Client: Start with the two chains. The target is an NAD-dependent epimerase/dehydratase family protein from Actinomycetes, perhaps only one domain of it. Its sequence: MYALLQDGVDVRGVDAFTDYYAHSSKLKNLELSGLAADRFRRSLVSELTASDLEGVDVVFHLAAQPGVRDSWGHFGTYLRHNLEETNALAIAARAAGVKRIVFASSSSVYGDAASYPTSEASQTMPRSPYGVTKLAAESLLRAHANISDYELILMRFFTVYGPGQRPDMAIQRLIECALDTSDREFHLFGDGHQRRDFTYVGDLVRALRASAVVPMPERISTVNVGGAGDISMLELIDMVEVATQSKIRLVHEPVQVGDVVRTGADPARARDLLGWSTAVQATEGVQRQVDYVRRGGMAEWSG
The binder is a minibinder of 73 residues. Its starting sequence: DPNRYTFRVPGLGGKPALIFESQRDPDDPDKETATITLFKYDENDRLVQQTVFRIDDKGEVDITVTTSPTDLN

Structure prediction before any mutation:
């Protein structure tokens, strides 16, 4: 897990560096030069102490790394480490007098929501170990917030995409399949009619920046970060084919256990609390990601 | 017991907020089960909801939500 630390009320440098595993350049320092590097830090949460958080006003606790899950080979060990790290962060933040924690949660906590668009008042019934992990972390952070003075924002991200997206994510995989000269196949799980509300990474960064500075009417707030409009996997494939001017070879697979049929955020609370709404539609966002992969993800002669 | 792990998070007044438990099969370390219990309290610190997530050795999730005062005791 990674956390972004901001000293003072001035939030800086929370740009697309939430991409923790862009290809071979992961774990490089993401501190912004020229902005007082001591104000903004990225570090492993398990290494943080109260002295590391001294003078910090806002802590951004971002998503856990998938690589930890792979290296341990089992969900139970992964969940244990995530909870231990989140607990350590909360203890250190309380001891250091941190004023606000912003947690990167997920729409996966809703599971198969009863209604669309899905409001933050909807029941949380996750269908996947990932969703359970996020809901447990939300509950842990709420428990600490009740005995601390800090404010807590639980940001439920609807599927983030854009430049630097993890290579195992759907949009990135589609783009790589479309641009791959070796005829690599895309494995489509289910019938392709499942729908997802995709959030462009630039819009996510704007939401994170707002969350650091907005007045909070309640000490603990939960807010959806999404609402650009849901699209089907088949519509997404077509968008990638148009943007790349290539065809994608599909291999159909059975539905995966725990897959949600549809996600779609009710964005009203993000608008009211953060003054935020999506600005980048999927067609444009996909094009920007394709352009990024062509420019930075492909050598000029090996494409 | 090296095959069992428990992690507890207290809430207000020492009442539990979260309990995580896992168990590995001593004969097959690739078989692990886990349970997460979440506790929700009202404004008077009365337990009003318990949610139990059970993850079996195949990674499947079963959920039990309890809101009845009798069943919570």
């Amino acid at each position: 897990m990674y956390a972004l630390l901001q000293d003072g009320v001035d939030v800086r440098g929370v740009d697309a560096f939430t991409d923790y595993y862009a290809h071979s350049s992961k774990l490089k320092n993401l501190e912004l030069s020229g902005l007082a590097a001591d104000r903004f830090r990225r570090s492993l949460v398990s290494e943080l102490t109260a002295s590391d958080l001294e003078g910090v006003d806002v802590v951004f606790h971002l998503a856990a790394q998938p690589g930890v899950r792979d290296s341990w080979g089992h969900f139970g060990t992964y969940l244990r480490h995530n909870l231990e790290e989140t607990n350590a962060l909360a203890i250190a933040a309380r001891a250091a007098g941190v004023k606000r924690i912003v947690f990167a949660s997920s729409s996966s906590v809703y599971g198969d929501a009863a209604s669309y668009p899905t409001s933050e008042a909807s029941q949380t019934m996750p269908r996947s170990p990932y969703g359970v992990t996020k809901l447990a972390a939300e509950s842990l952070l709420r428990a600490h917030a009740n005995i601390s003075d800090y404010e807590l924002i639980l940001m439920r991200f609807f599927t983030v995409y854009g430049p630097g997206q993890r290579p195992d994510m759907a949009i990135q995989r589609l783009i790589e399949c479309a641009l791959d000269t070796s005829d690599r196949e895309f494995h489509l799980f289910g019938d392709g009619h499942q729908r997802r509300d995709f959030t462009y990474v630039g819009d996510l960064v704007r939401a994170l920046r707002a969350s650091a500075v907005v007045p909070m009417p309640e000490r603990i707030s939960t807010v959806n970060v999404g609402g650009a409009g849901d699209i089907s996997m088949l519509e997404l494939i077509d968008m990638v084919e148009v943007a790349t001017q290539s065809k994608i070879r599909l291999v159909h697979e059975p539905v995966q256990v725990g897959d949600v049929v549809r996600t779609g955020a009710d964005p009203a609370r993000a608008r009211d609390l953060l003054g935020w709404s999506t600005a980048v539609q999927a067609t444009e966002g996909v094009q920007r990601q394709v352009d990024y992969v062509r420019r930075g993800g492909m050598a000029e002669w090996s494409g | 017991d090296p095959n069992r792990y428990t992690f507890r998070v207290p809430g207000l007044g020492g009442k539990p907020a979260l309990i995580f438990e896992s168990q590995r099969d001593p004969d097959d370390p690739d078989k692990e089960t886990a349970t997460i219990t979440l506790f929700k309290y009202d404004e008077n610190d009365r337990l009003v909801q318990q949610t139990v997530f059970r993850i079996d050795d195949k990674g499947e999730v079963d959920i039990t939500v309890t809101t009845s005062p009798t069943d919570l005791n």
Which part of the target is in play?

Consultant: A largely greasy patch. Target helices supply F75, L79, L83, V132, L135, A136, L140, A143 and I147, with the charged R80 and E84 and the polar N87 among them. Target loops add H74 and the stretch from Q123 to S128. The binder meets this with its strands. Every structure here is a model, and the direction of each binding change is likewise a computed prediction that no measurement has confirmed.

Client: Step 1 pairs two mutations, L18->R on the binder's second strand and D30->N in a loop. What do the old residues touch?

Consultant: That can't be said, because the starting design has no reliably modelled pose. Together the mutations are expected to reduce affinity, so the start remains the current lead. The new version isn't placed reliably either, so no contact explains the drop. One possibility is that a charged arginine suits a greasy patch poorly, but D30->N changes too, and the two effects can't be separated.

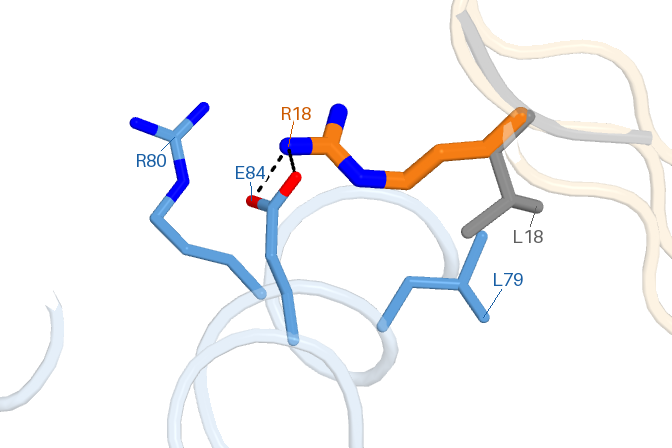
L18->R in the binder, with the old side chain in gray, the new one in orange and target residues L79, R80 and E84 in blue. Throughout, dashed lines are the polar contacts of just the one model drawn; the text goes by what most predictions agree on, which may be fewer bonds.

Client: Step 2 also starts from that unplaced design. It combines L38->I on the third strand with I63->T on the fifth. Does anything change?

Consultant: Yes, predicted affinity increases, and this double mutant becomes the current lead. The model now settles into a dependable pose. I38 sits against the target's L135 and S139, while T63 lies on M125. Isoleucine keeps the greasy character of leucine, and threonine brings a smaller, more polar side chain to the loop. With no earlier contacts to compare, the gain belongs to the pair.

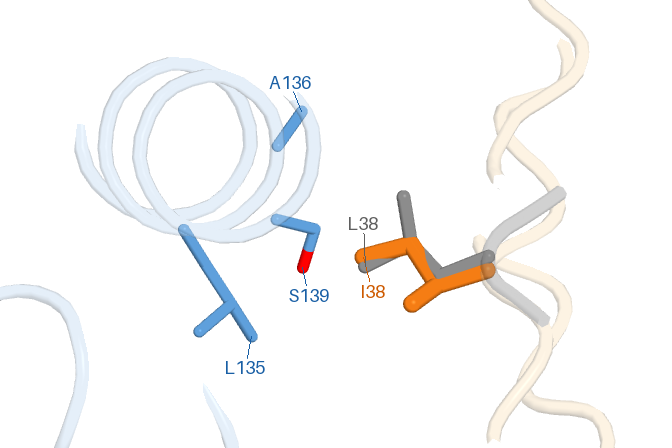
L38->I in the binder, beside target residues L135, A136 and S139.

Client: Now there are contacts to read. Step 3 returns to position 18 with L18->F alone. In the lead, L18 rests on the target's A136. Does a larger aromatic ring help?

Consultant: Predicted affinity stays about level, so the lead is unchanged. F18 keeps A136 and reaches S139 and L140 as well. Elsewhere, the binder's E32 gains a salt bridge with R80, but Y5 loses its hydrogen bond to E84, V9 trades L140 for A143 and H144, and I36 lets go of V132. The gains and losses may roughly cancel.

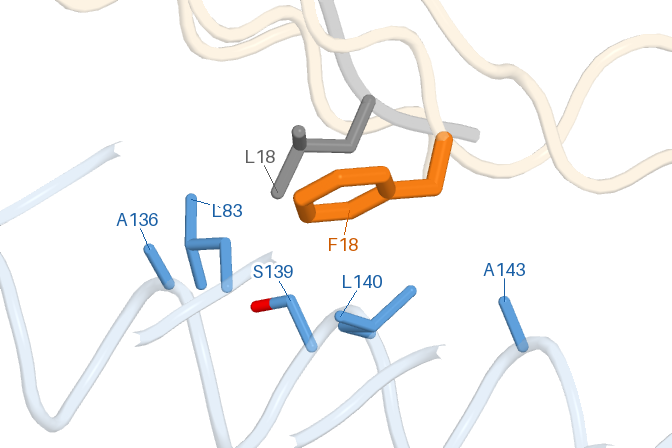
L18->F in the binder, with target residues L83, A136, S139, L140 and A143.

Client: Step 4 places two big aromatics, A34->Y on strand 3 and I55->W on strand 4. A34 lies against the target's F75, and I55 against F75, P129 and V132. Is there room?

Consultant: Apparently not: computed binding goes down sharply, and the step 2 design stays in front. The model loses its dependable pose, so neither new ring has contacts that can be trusted. Both old residues share F75, and the added bulk may be too much there, though the pair doesn't show which mutation does the harm.

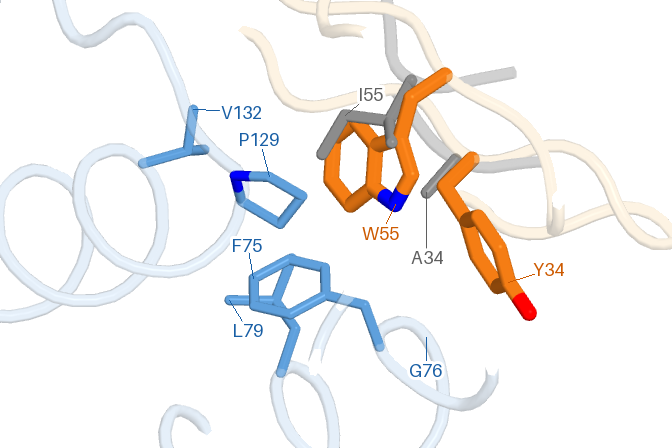
I55->W and A34->Y in the binder, near target residues F75, G76, L79, P129 and V132.

Client: Step 5 is a charge reversal, E32->R on strand 3. E32 lies on the target's F75 and G76, and its side chain hydrogen-bonds to the backbone of G76. Could arginine do the same work?

Consultant: The prediction says no. This mutation is expected to reduce affinity by a wide margin, and the lead keeps its glutamate. No reliable pose survives. The target's own R80 is close enough to pair with E32 in the step 3 model, so a second positive charge here is probably unwelcome.

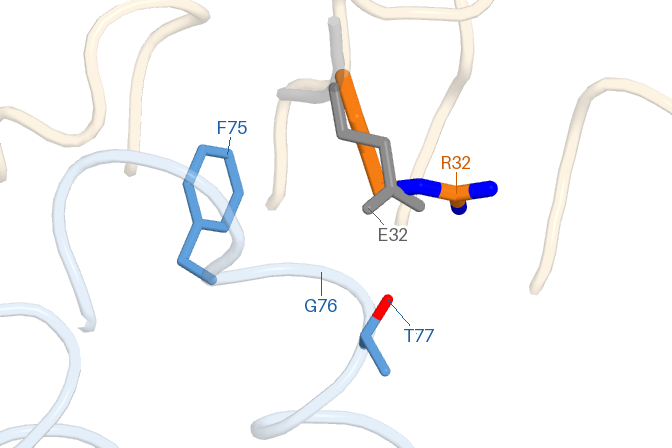
E32->R in the binder, facing target residues F75, G76 and T77.

Client: Step 6 joins L12->H on strand 1 to I55->V on strand 4. L12 only grazes the target's I147, while I55 is well seated on F75, P129 and V132. Is either change small enough to pass?

Consultant: Not as a pair. Predicted affinity decreases, and both mutations are dropped. The pose becomes unreliable again, so the new contacts can't be read. Histidine is more polar than leucine beside I147, and valine offers a little less greasy surface than isoleucine. Either could contribute.

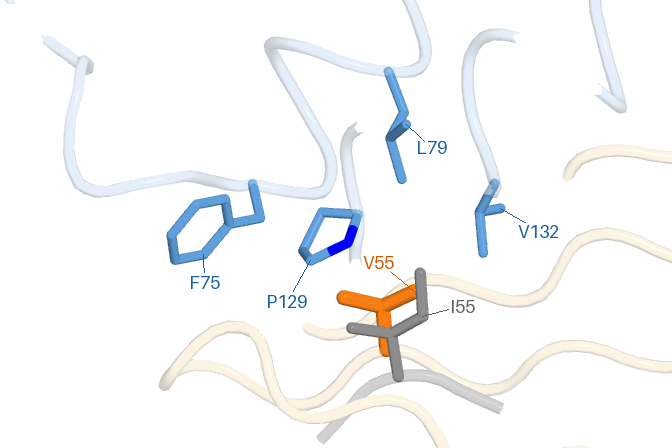
I55->V in the binder, against target residues F75, L79, P129 and V132.

Client: Step 7 keeps position 12 greasy: L12->M, by itself. The starting contact is the same light brush with I147. Does a flexible side chain find more to hold?

Consultant: Only a little, and computed binding still goes down, so L12 stays. M12 touches I147 and N146, both lightly. These contacts don't explain the loss. Methionine's extra flexibility may carry a cost, but that is a guess.

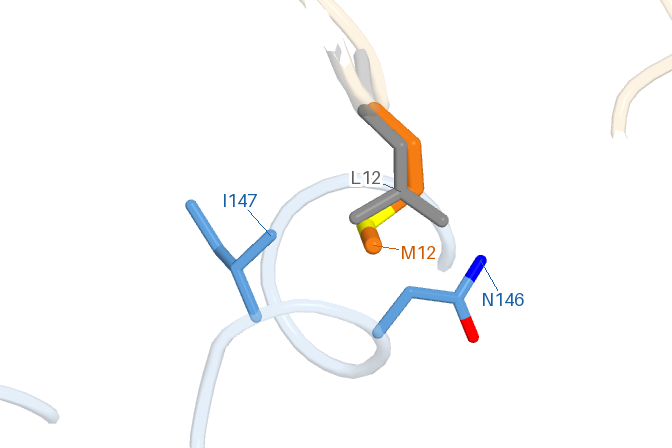
L12->M in the binder, next to target residues N146 and I147.

Client: Step 8 takes A17->L and R24->M, both on strand 2. A17 just reaches the target's A143, and R24 has no steady contact. Does filling the space at 17 pay?

Consultant: The pair is expected to reduce affinity, and the lead holds. L17 does rest more firmly on A143, while M24 still touches nothing steadily. Meanwhile the binder's F7 gives up N87 and L140 for E84, and I36 loses A136. The larger side chain may disturb its neighbors, though R24->M can't be excluded as a cause.

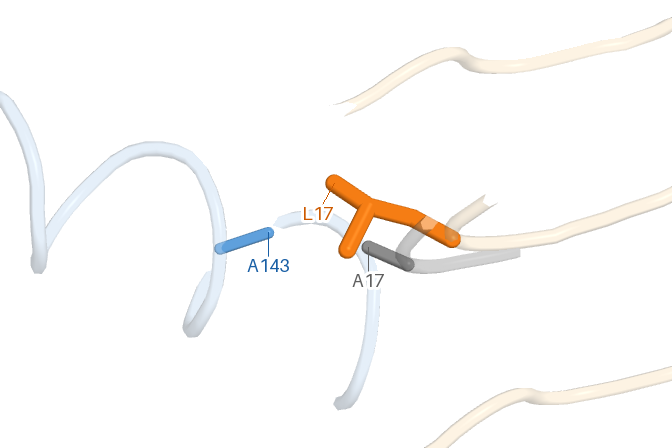
A17->L in the binder, beside target residue A143.

Client: Step 9 pairs Y5->I on strand 1 with G59->D on strand 5. Y5 lies along the target's R80 and hydrogen-bonds to E84. G59 lightly meets W72, F75 and P129. What follows?

Consultant: Predicted affinity decreases, so neither mutation is kept. The pose is no longer dependable. Isoleucine can't make the hydrogen bond that tyrosine makes to E84, and aspartate sets a charge beside mostly greasy residues. Both are plausible costs, and the step doesn't divide the blame.

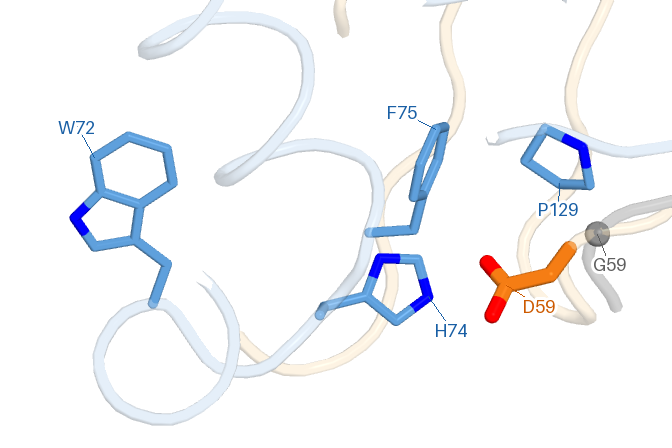
G59->D in the binder, near target residues W72, H74, F75 and P129.

Client: Step 10 changes strand 3 twice, E32->M and I36->Y. E32 has the contacts described in step 5, and I36 sits on the target's V132 and A136. Is an uncharged residue at 32 any better than arginine?

Consultant: Not in this company: computed binding drops steeply, and the lead stands. Again no trustworthy pose remains. Methionine's side chain can't replace glutamate's hydrogen bond to the target backbone, which fits the result at step 5 as well. Tyrosine is also much bulkier than isoleucine, so position 36 may share the fault.

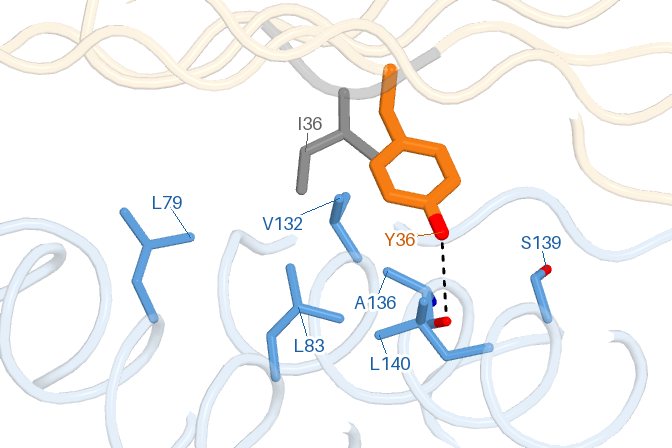
I36->Y in the binder, with target residues L79, L83, V132, A136, S139 and L140.

Client: Step 11 has F7->E on strand 1 and K58->F in a loop. F7 is tucked against the target's L83, N87 and L140, whereas K58 has only a faint contact with W72. Can glutamate stand in for that ring?

Consultant: The two together are expected to reduce affinity, and the lead keeps F7 and K58. The model can't place the variant with confidence. A negative charge is a poor match for L83 and L140, and E84 is close by, so F7->E is a reasonable suspect. K58->F remains untested alone.

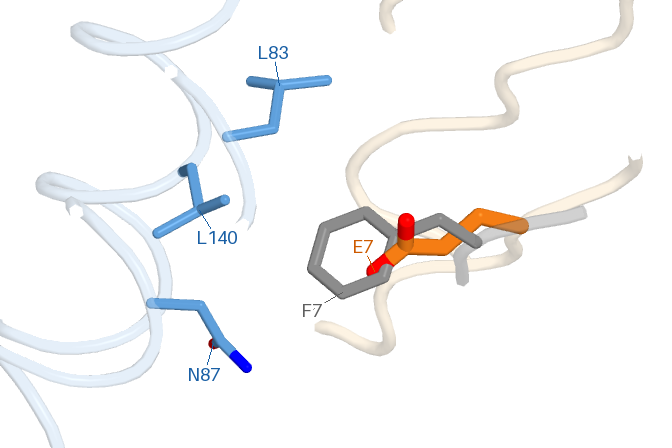
F7->E in the binder, facing target residues L83, N87 and L140.

Client: Step 12 trims one side chain slightly: I36->V, alone, on the step 2 design. I36 covers V132 and A136 on the target. What does the smaller residue do?

Consultant: Predicted affinity increases by a large margin, and the I36->V design becomes the current lead. Oddly, V36 keeps V132 but loses A136, so the listed contacts don't account for the gain. A slightly smaller greasy residue may simply fit better, which would also agree with the poor showing of the tyrosine pair.

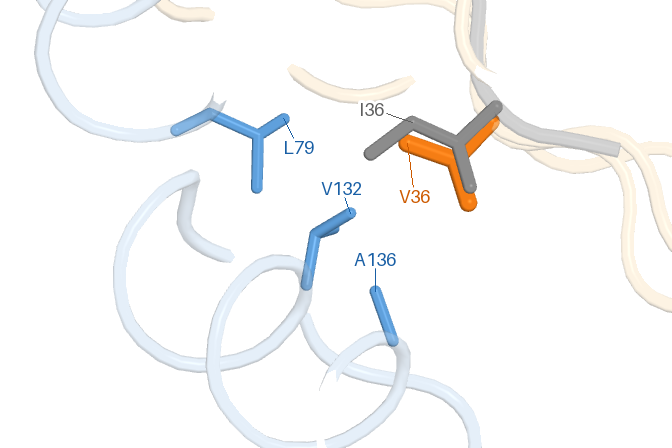
I36->V in the binder, beside target residues L79, V132 and A136.

Client: From that new lead, step 13 makes F7->I on strand 1 and R24->N on strand 2. F7 still holds L83, N87 and L140, and R24 still lacks a steady contact. Is a greasy but non-aromatic residue enough at 7?

Consultant: Computed binding goes down heavily, so the lead with V36 is retained. I7 keeps L83 but loses N87 and L140. N24 touches nothing steadily, and Y5 picks up E84. Isoleucine is smaller than phenylalanine and probably covers less of the patch, although R24->N travels with it.

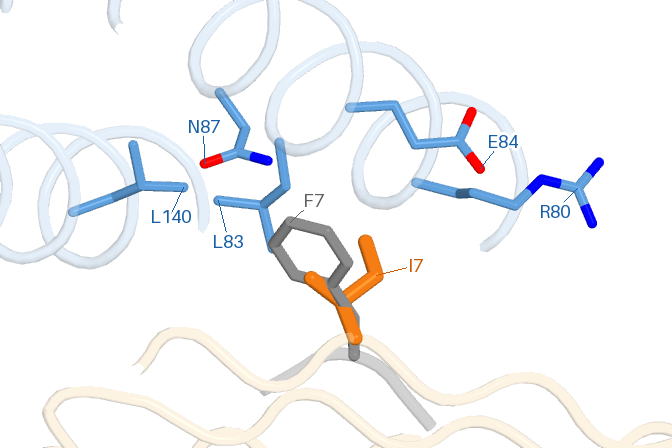
F7->I in the binder, among target residues R80, L83, E84, N87 and L140.

Client: Step 14 brings back A17->L, now with D57->R in a loop. A17 has its slight touch on A143, and D57 has no steady contact. Does the new background change the answer?

Consultant: It doesn't rescue the leucine: predicted affinity falls a long way, and the lead is unchanged. L17 again sits firmly on A143, R57 makes no steady contact, and the binder's I38 loses L135. Extra bulk at 17 may upset the packing nearby, but the charge change at 57 clouds the reading.

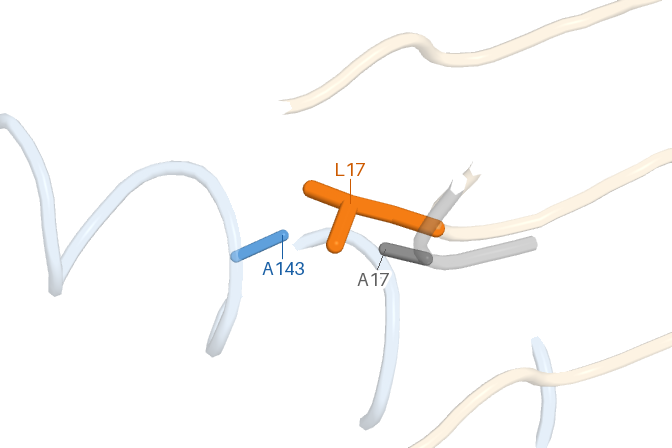
A17->L in the binder, with target residue A143, in the background that carries V36.

Client: Step 15 couples G13->K in a loop with F53->M on strand 4. G13 has no steady contact, and F53 rests on the target's P126, V132 and L135. Does losing that ring hurt?

Consultant: No, this pair is expected to enhance affinity, and it becomes the current lead. M53 lies on the same P126, V132 and L135, while K13 still has no steady contact. The contacts therefore don't explain the gain. Methionine is greasy and flexible enough to suit this surface, but the credit stays shared with G13->K.

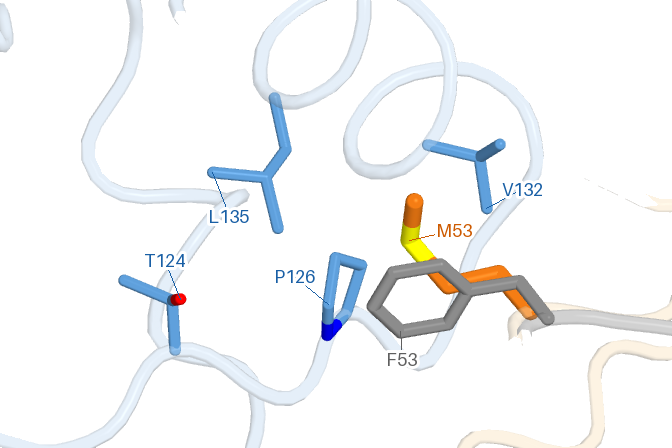
F53->M in the binder, against target residues T124, P126, V132 and L135.

Client: Step 16 enlarges strand 1 with V9->F, alone. V9 sits on the target's L140. Does an aromatic ring reach further?

Consultant: It does, yet predicted affinity decreases, and V9 stays in the lead. F9 keeps L140 and adds A143 and H144. More contact without a better prediction suggests that the larger ring has a cost the contacts don't show.

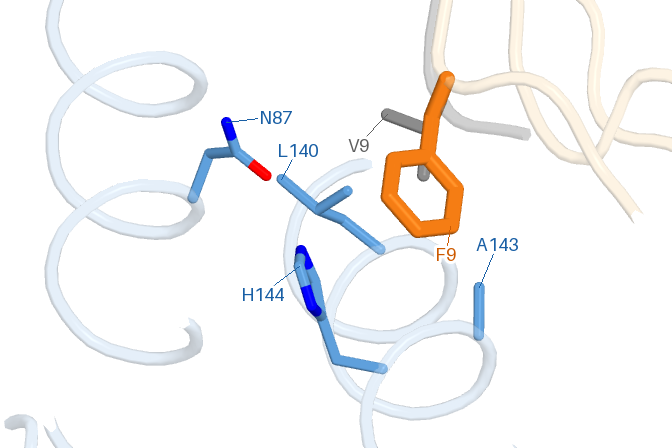
V9->F in the binder, near target residues N87, L140, A143 and H144.

Client: Step 17 tests position 17 without a partner: A17->I on strand 2. A17 still barely meets A143. What happens?

Consultant: Computed binding goes down by a large amount, and the lead keeps its alanine. I17 rests on A143 more fully, just as leucine does. Since this mutation acts alone, the loss is its own, and a bulky side chain probably crowds this spot.

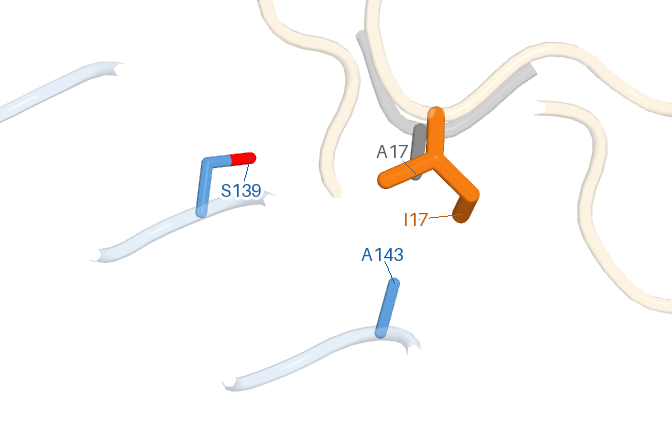
A17->I in the binder, beside target residues S139 and A143.

Client: Which design is best overall, then?

Consultant: The step 15 design, which carries L38->I, I63->T, I36->V, G13->K and F53->M. Its predicted affinity is far above that of the start, and its modelled pose is dependable. Whether it binds in reality is unknown. Its sequence: DPNRYTFRVPGLKGKPALIFESQRDPDDPDKETATVTIFKYDENDRLVQQTVMRIDDKGEVDTTVTTSPTDLN

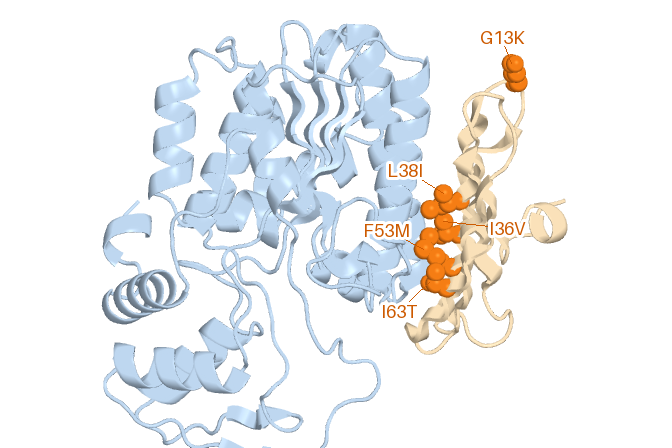
The whole final complex, with the target in pale blue, the binder in pale orange, and the side chains that differ from the start as orange spheres.

Client: What does this target want from a binder?

Consultant: The predictions favor greasy side chains of well-judged size across the helical patch. In the final model, F7 covers L83 and L140, and F20 covers L79 and L83. V9, L18, V36, I38, M53 and I55 spread over the rest, from F75 and P129 to L140. Position 36 gives the clearest lesson, since valine alone is predicted to be far better than isoleucine there. At 18, leucine and phenylalanine come out about even.

Client: And the polar positions?

Consultant: Keep glutamate at 32, where its side chain hydrogen-bonds to the target's backbone; arginine alone is predicted to be far worse. Tyrosine at 5 looks worth keeping for R80 and E84, though its replacement was tried only alongside another mutation. At the target's loop, T63 lies on M125 and its side chain hydrogen-bonds to the backbone of P126, with V61 and V65 alongside. D30 adds a hydrogen bond from its own backbone to H74.

Client: What should be avoided?

Consultant: Bulk at 17, where isoleucine alone is predicted to do great harm and both leucine pairs also fall. Phenylalanine at 9 and methionine at 12 are each predicted to cost affinity on their own. Large aromatics at 34, 36 and 55, a charge at 7 or 59, and isoleucine at 7 all appear in losing pairs, so caution is fair but proof is lacking. The broader lesson is that added contact is no guarantee: at 9 and 17 the model touches more of the target, and predicted affinity still drops.